Student: What chemical problem does this site on prephenate dehydratase from Acidobacteriota pose?

Tutor: It mixes greasy side chains and prolines with lysines and glutamates, across helices, strands and loops. A binder must cover the nonpolar parts while accommodating the charges among them.

Student: Here is the target sequence: MIVAIQGILGSYSEEAANLLLKDEFSVLECDSFKSVFLALTEERADFAVIPVWNKVIGKITQNVTAINEFGFTKLNSLELPIHHVLVGTTDSTFEQLEIITSQPEAIEQCKRFFLQNPQLSIRAGKDTAMSVKQIVEQGDSRIAAIGSKRAAALYGGKILKENLSDNSENSTLFYLIRKGRQIC

And the starting minibinder, our first parent sequence: DYENFLLEAKFFVIEAAIDLEYMEMTMGDDLRELYETARRLYREYKRQYEEIKREGRATREQAEELERIKREFKRVRREFRRQLAERARQ

Folding the sequences together gives this model.
Amino acid sequence: MIVAIQGILGSYSEEAANLLLKDEFSVLECDSFKSVFLALTEERADFAVIPVWNKVIGKITQNVTAINEFGFTKLNSLELPIHHVLVGTTDSTFEQLEIITSQPEAIEQCKRFFLQNPQLSIRAGKDTAMSVKQIVEQGDSRIAAIGSKRAAALYGGKILKENLSDNSENSTLFYLIRKGRQIC
Amino acid sequence: DYENFLLEAKFFVIEAAIDLEYMEMTMGDDLRELYETARRLYREYKRQYEEIKREGRATREQAEELERIKREFKRVRREFRRQLAERARQ
Repeated sequence: MIVAIQGILGSYSEEAANLLLKDEFSVLECDSFKSVFLALTEERADFAVIPVWNKVIGKITQNVTAINEFGFTKLNSLELPIHHVLVGTTDSTFEQLEIITSQPEAIEQCKRFFLQNPQLSIRAGKDTAMSVKQIVEQGDSRIAAIGSKRAAALYGGKILKENLSDNSENSTLFYLIRKGRQIC
Repeated sequence: DYENFLLEAKFFVIEAAIDLEYMEMTMGDDLRELYETARRLYREYKRQYEEIKREGRATREQAEELERIKREFKRVRREFRRQLAERARQ
């Protein structure tokens, strides 16, 4: 059983997949949501786990639209609590930081943090888990990533701040979907 | 490429929106003109970004215009921050 997600090991989508699917499965790691939808359509994956709503940013319109346009079947859903943390290298301190990296959606969920720290610059990242992995591998103490505690532990990062989400009760609604009947 | 262009533009839209909220909270009457200029630039950038996204491609002219607007927004933001710091010393 192959489940497509956007992201890598340590992503919130992987966490959601583990909770939605009790049986063993393999993850197909995709670098975009478009790739996830193509993997379902082309039957390279049996299922996908896709975020559709978040308490801070609201409806994830691109994904909702794609589910409708491709005619995917919703099998189940899960509301996953989201706890964004700031992850630096082991040598980092918050005061040394110049650049924060993460995916656009995670940054958008942490707007208050950036308002309170206008000296920090944003650098593009493809997803939260990859952003954490990359800053730990690069070893630059001036760069931190927004990601999960799971990603920090998995890749060996130092948690510099917790509770970065604008809403302390932040959560994301994930759908478990599969290829539906063809609407061609 | 087009996908990287869209991603970078999306990051700028998010960053600029945050900058505008900060400016609005701190501008007072004396920095309002700079804030309004930044807001106009942001709105034009976002409008053109959404158009490009809807079309599924960007011409060289469109990409150059977005880059021009981004540069001007950053110039206005820099001037806003400079004047805000000057006000704080008074």

How do they meet?

Tutor: The binder's first helix lies along the site, from L7 at the target's P104 to Y22 at the target's P118. Every structure and outcome here is computed, with none measured in a lab.

Student: Is swapping in K10L and R81V together bad news for binding?

Tutor: Yes, predicted binding suffers badly. The binder's K10, in helix 1, rests on the target's P104 and forms a salt bridge with E105, while R81, in helix 3, only grazes P118. The new design has no reliable placement. Leucine cannot keep that bridge, but either swap could be responsible.

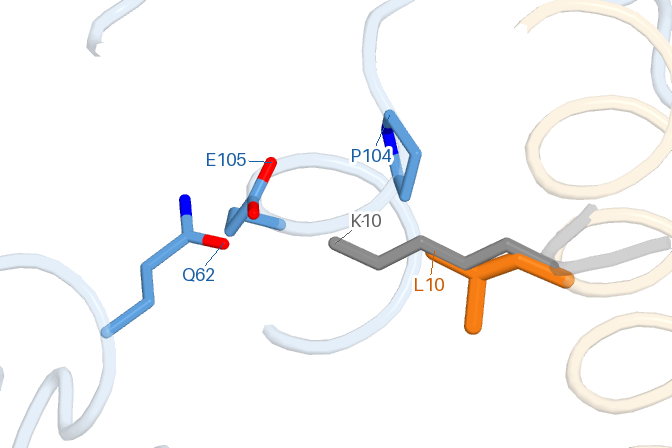
K10L near the target's Q62, P104 and E105, with the old side chain gray, the new one orange and target residues blue. Throughout, dashed lines are the polar contacts of just the one model drawn; a bond that most other predictions lack is treated as absent in the text.

Student: Is I14V an upgrade or a downgrade?

Tutor: A predicted downgrade. The binder's I14, midway along helix 1, nestles against the target's P104, I107 and E108. Valine is a carbon smaller, and the design finds no convincing pose, though the contacts don't reveal why so small a change matters.

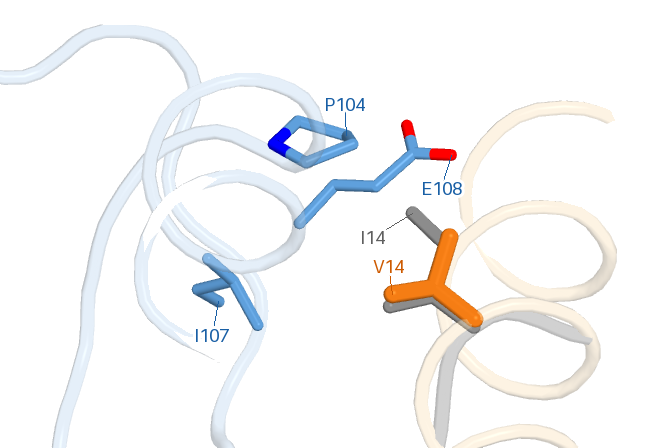
I14V overlaid on the parent's pose, near the target's P104, I107 and E108.

Student: Tell me plainly whether F11D helps or harms.

Tutor: It harms predicted binding greatly. In helix 1, the F11 ring covers the target's Q103, P104, I122 and A124. With aspartate, the binder's position becomes uncertain, probably because a short, charged side chain is costly to bury on this largely nonpolar patch.

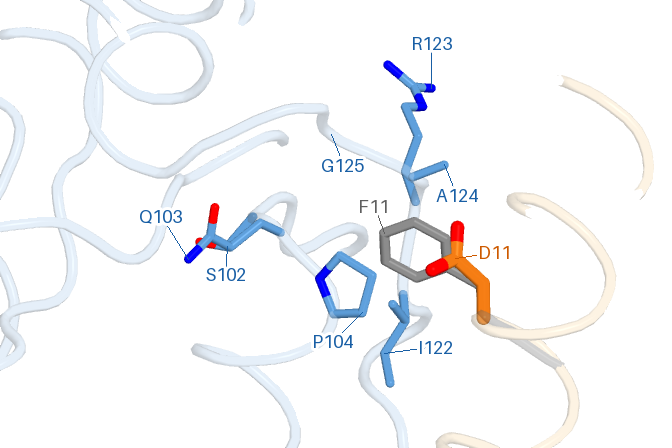
F11D overlaid on the parent's pose, near the target's Q103, P104, I122 and A124.

Student: Good or bad for binding: E21Y?

Tutor: Very bad, by the prediction. The binder's E21, late in helix 1, lies against the target's K111 and L115 and pairs with the lysine's positive charge. Tyrosine is bulky and neutral, and no dependable pose emerges. The missing salt bridge is a plausible cause.

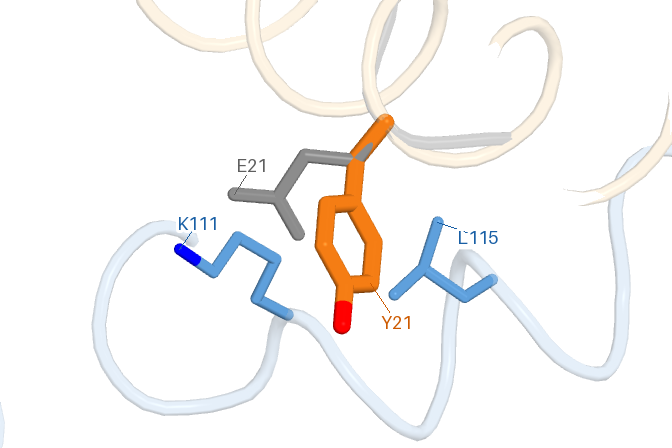
E21Y overlaid on the parent's pose, near the target's K111 and L115.

Student: Does I14V with E15Q improve binding?

Tutor: Yes, predicted binding improves, and this becomes the parent sequence. V14 touches the target's P104, I107 and E108 as isoleucine does, and its neighbor Q15 takes over glutamate's contact with I122. Since I14V alone does worse, E15Q makes the difference here. A neutral amide may sit more comfortably than a charge beside greasy I122.

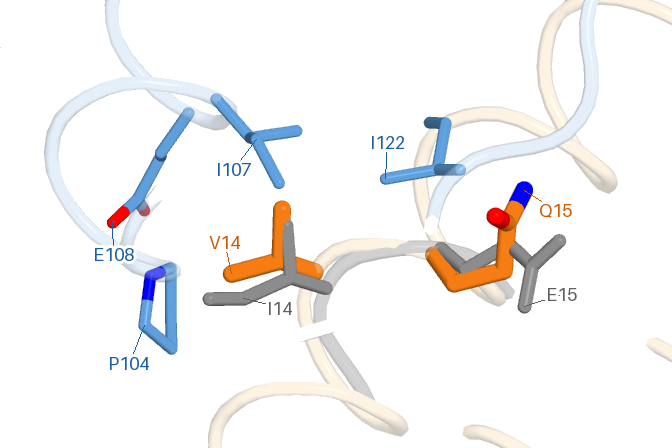
I14V and E15Q near the target's P104, I107, E108 and I122.

Student: Are G28A and D29N bad news?

Tutor: Yes, expected binding drops sharply, and the pose is left unresolved. The binder's G28 sits in a loop and D29 starts helix 2. Neither holds a steady target contact, so contacts don't explain this. Glycine allows unusual backbone angles, so the turn might be disturbed, but that is a guess.

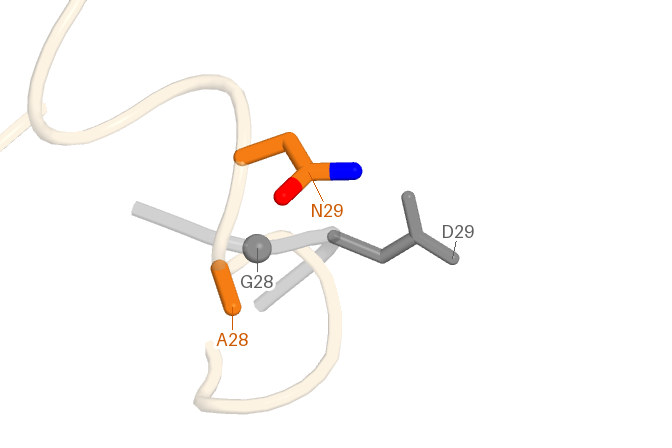
G28A and D29N overlaid on the parent's pose, with no target residue close enough to draw.

Student: Upgrade or downgrade: L7F with V14L?

Tutor: Neither; it is predicted to be a sideways move, so the parent sequence stays. Early in helix 1, L7 touches the target's P104 and K126, and phenylalanine adds A124 and G125. L14 meets P104, I107 and E108 just as valine does. There seems to be room for larger nonpolar groups, without a net reward.

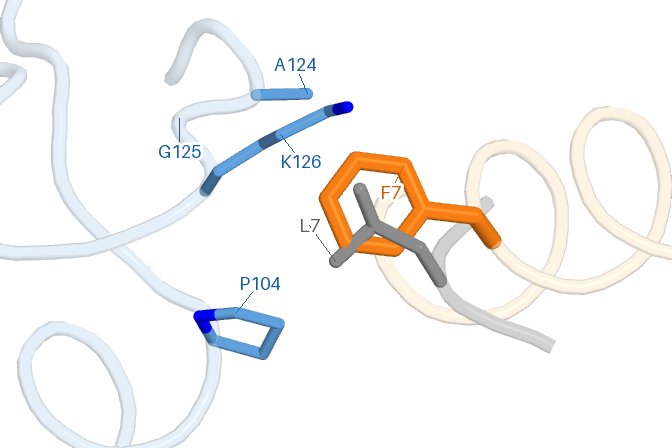
L7F near the target's P104, A124, G125 and K126.

Student: Does F11M help or harm?

Tutor: It helps predicted binding a great deal, and joins V14 and Q15 in the parent sequence. F11 by now lies on the target's I107, I122, R123 and A124. Methionine gives up R123 and reaches P104, while the binder's L7 gains G125. Unlike aspartate, methionine is nonpolar, and its flexible chain probably molds to this patch better than a rigid ring.

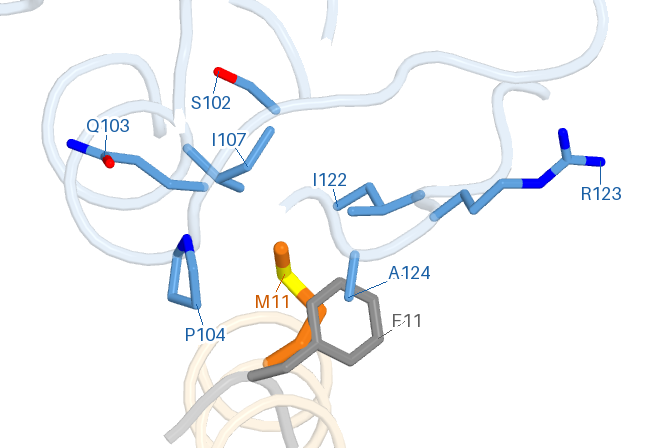
F11M near the target's P104, I107, I122, R123 and A124.

Student: L7A with R81E: good or bad?

Tutor: Bad, with far weaker predicted binding and no trustworthy pose. The parent's L7 spreads over the target's P104, A124, G125 and K126, and R81 hydrogen bonds to the backbone of P118. Alanine has little reach, and glutamate cannot donate that bond. This design can't separate the two effects.

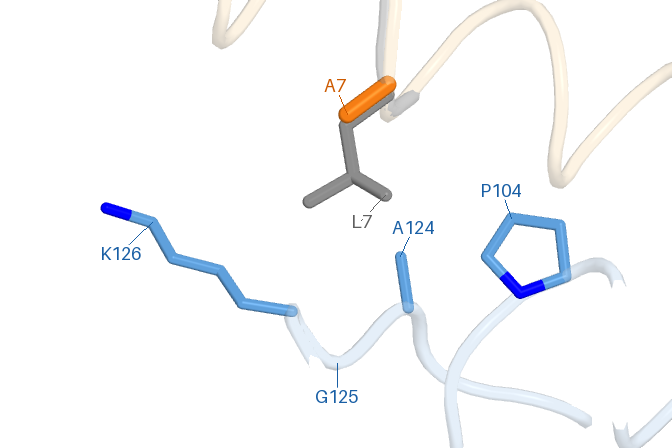
L7A overlaid on the parent's pose, near the target's P104, A124, G125 and K126.

Student: Does K10M with E21A improve binding?

Tutor: No, predicted binding is much worse. M10 touches the target's P104 and E105 but cannot form lysine's salt bridge. A21 keeps L115 and loses K111, bridge included. The binder's L7 also leaves G125 and K126, and I18 leaves L115. Losing charge pairs toward both ends of the helix may loosen it, though each swap's share is unclear.

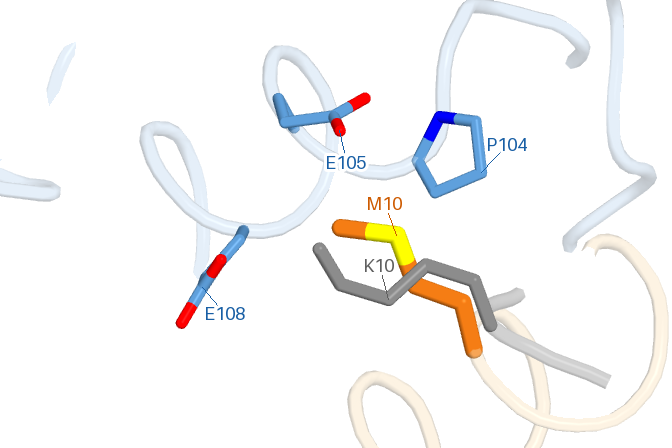
K10M near the target's P104, E105 and E108.

Student: Is I18D bad news for binding?

Tutor: Yes, it suffers heavily in the prediction. The binder's I18, in helix 1, fits against the target's K111, F114 and L115. With aspartate, no clear placement survives. Even with a lysine nearby, a carboxylate is presumably a poor partner for phenylalanine and leucine.

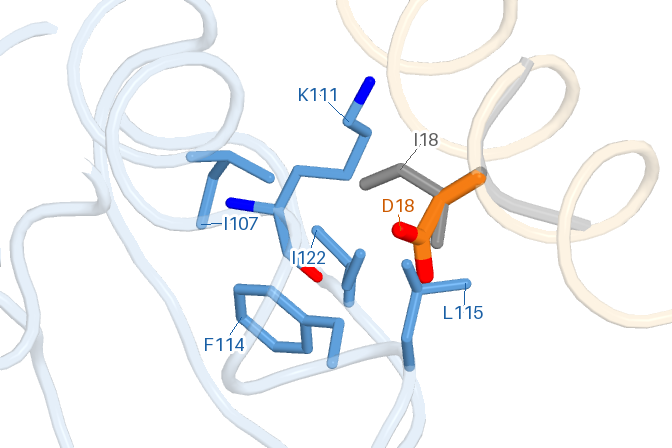
I18D overlaid on the parent's pose, near the target's K111, F114 and L115.

Student: Is E21A alone an upgrade or a downgrade?

Tutor: A steep predicted downgrade. Alanine still touches the target's L115, but the K111 contact and salt bridge vanish. The binder shifts, I18 comes off L115, and R81 loses its hydrogen bond to P118. Small alanine and large tyrosine both fare poorly here, which suggests the charge helps hold the helix in place.

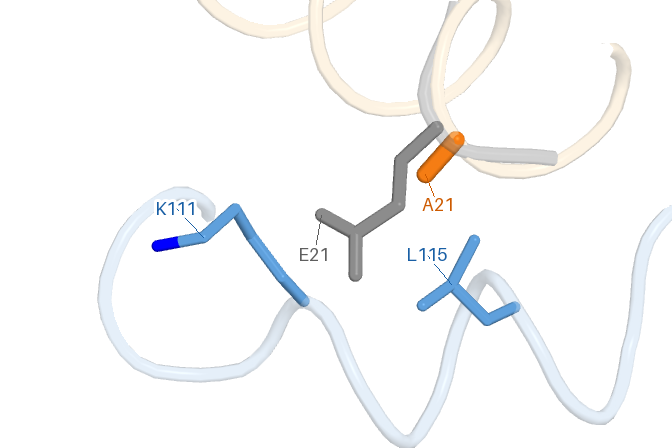
E21A near the target's K111 and L115.

Student: Tell me whether I18L with E21Q helps or harms.

Tutor: It harms modelled binding severely. L18 keeps the target's K111 and F114 but misses L115. Q21 keeps L115 but loses K111, and R81's hydrogen bond goes too. Glutamine resembles glutamate without its charge, so this fits the salt bridge idea, although leucine's different branching may contribute.

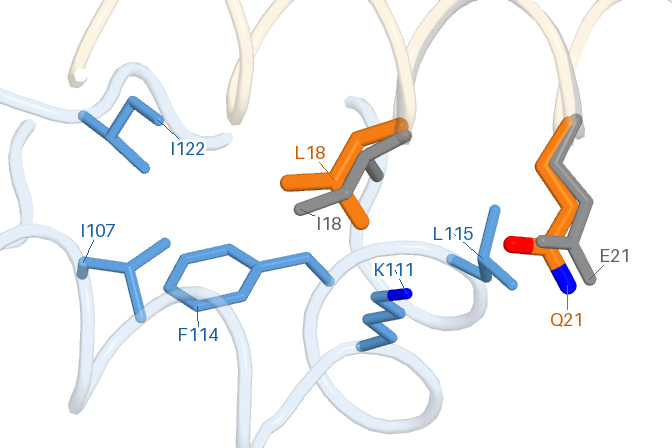
I18L and E21Q near the target's K111, F114 and L115.

Student: Good or bad: Y22L with E44Y?

Tutor: Very bad for predicted binding, with the pose left in doubt. Y22, late in helix 1, rests on the target's P118, while E44, in helix 2, has no lasting target contact. Aromatic rings stack well on proline, so losing the ring may matter, but E44Y could also affect the binder's fold.

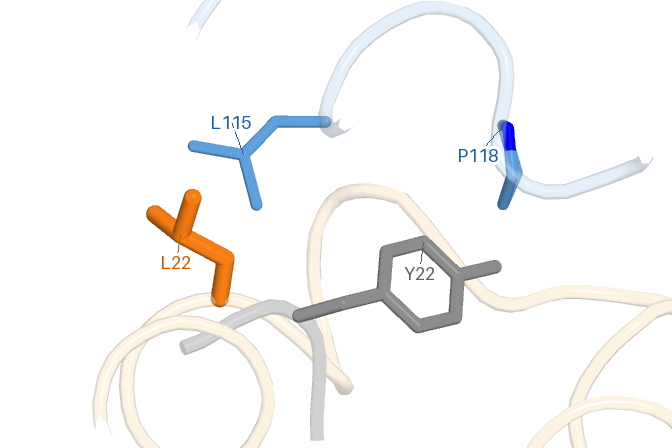
Y22L overlaid on the parent's pose, near the target's L115 and P118.

Student: Does V14T with Y22M improve binding?

Tutor: No, it is predicted to be far worse. T14 keeps valine's contacts with the target's I107 and E108, and M22 adds L115 to P118. The binder's K10 switches its salt bridge from E105 to E108, and L7 slips off G125 and K126. A hydroxyl beside I107 or the missing ring could be the cause.

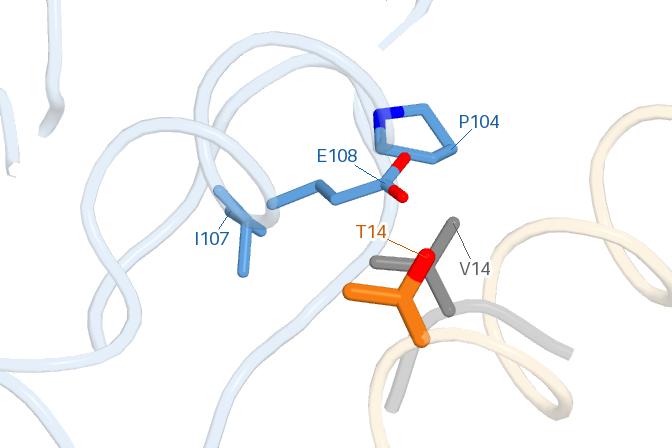
V14T near the target's P104, I107 and E108.

Student: Is L7A by itself bad news?

Tutor: Yes, predicted binding falls a long way. Alanine holds none of leucine's contacts with the target's P104, A124, G125 and K126. The binder's K10 now also leans on E105, but I18 loses L115. This swap is damaging even without R81E, apparently because position 7 needs enough bulk to reach the target's loop.

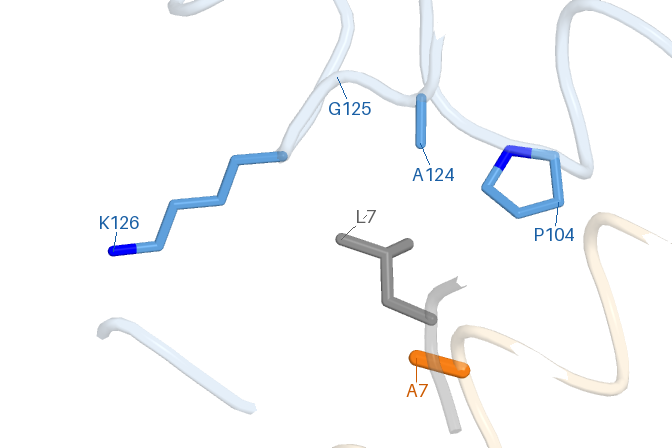
L7A near the target's P104, A124, G125 and K126.

Student: Which design is best overall?

Tutor: The one carrying F11M, I14V and E15Q, with a confidently modelled interface and far better predicted binding than the start. Its sequence is: DYENFLLEAKMFVVQAAIDLEYMEMTMGDDLRELYETARRLYREYKRQYEEIKREGRATREQAEELERIKREFKRVRREFRRQLAERARQ

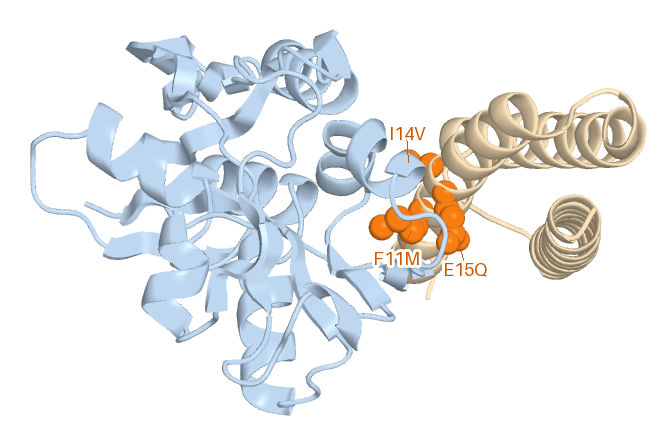
The final complex, with the target pale blue, the binder pale orange and side chains that differ from the start as orange spheres.

Student: So what does this target want from a binder?

Tutor: The predictions favor a helix with a nonpolar stripe and well-placed charges. Binder position 7 needs a sizable hydrophobic group for the target's P104 and the A124 to K126 stretch. Position 11 does best with methionine against P104, I107, I122 and A124. Position 14 accepts valine or leucine in the combinations seen, neutral Q15 suits I122, and I18 covers K111, F114 and L115.

Among the charges, they favor E21 opposite the target's K111. The binder's K10 opposite E105, and Y22 and R81 at P118, also look worth keeping, though they only ever change alongside other swaps. M25 adds a contact with the target's L115.

They argue against aspartate at 11 or 18, alanine at 7 and removing the charge at 21, and they suggest caution with the binder's turn at G28 and D29, even though it makes no steady contact with the target.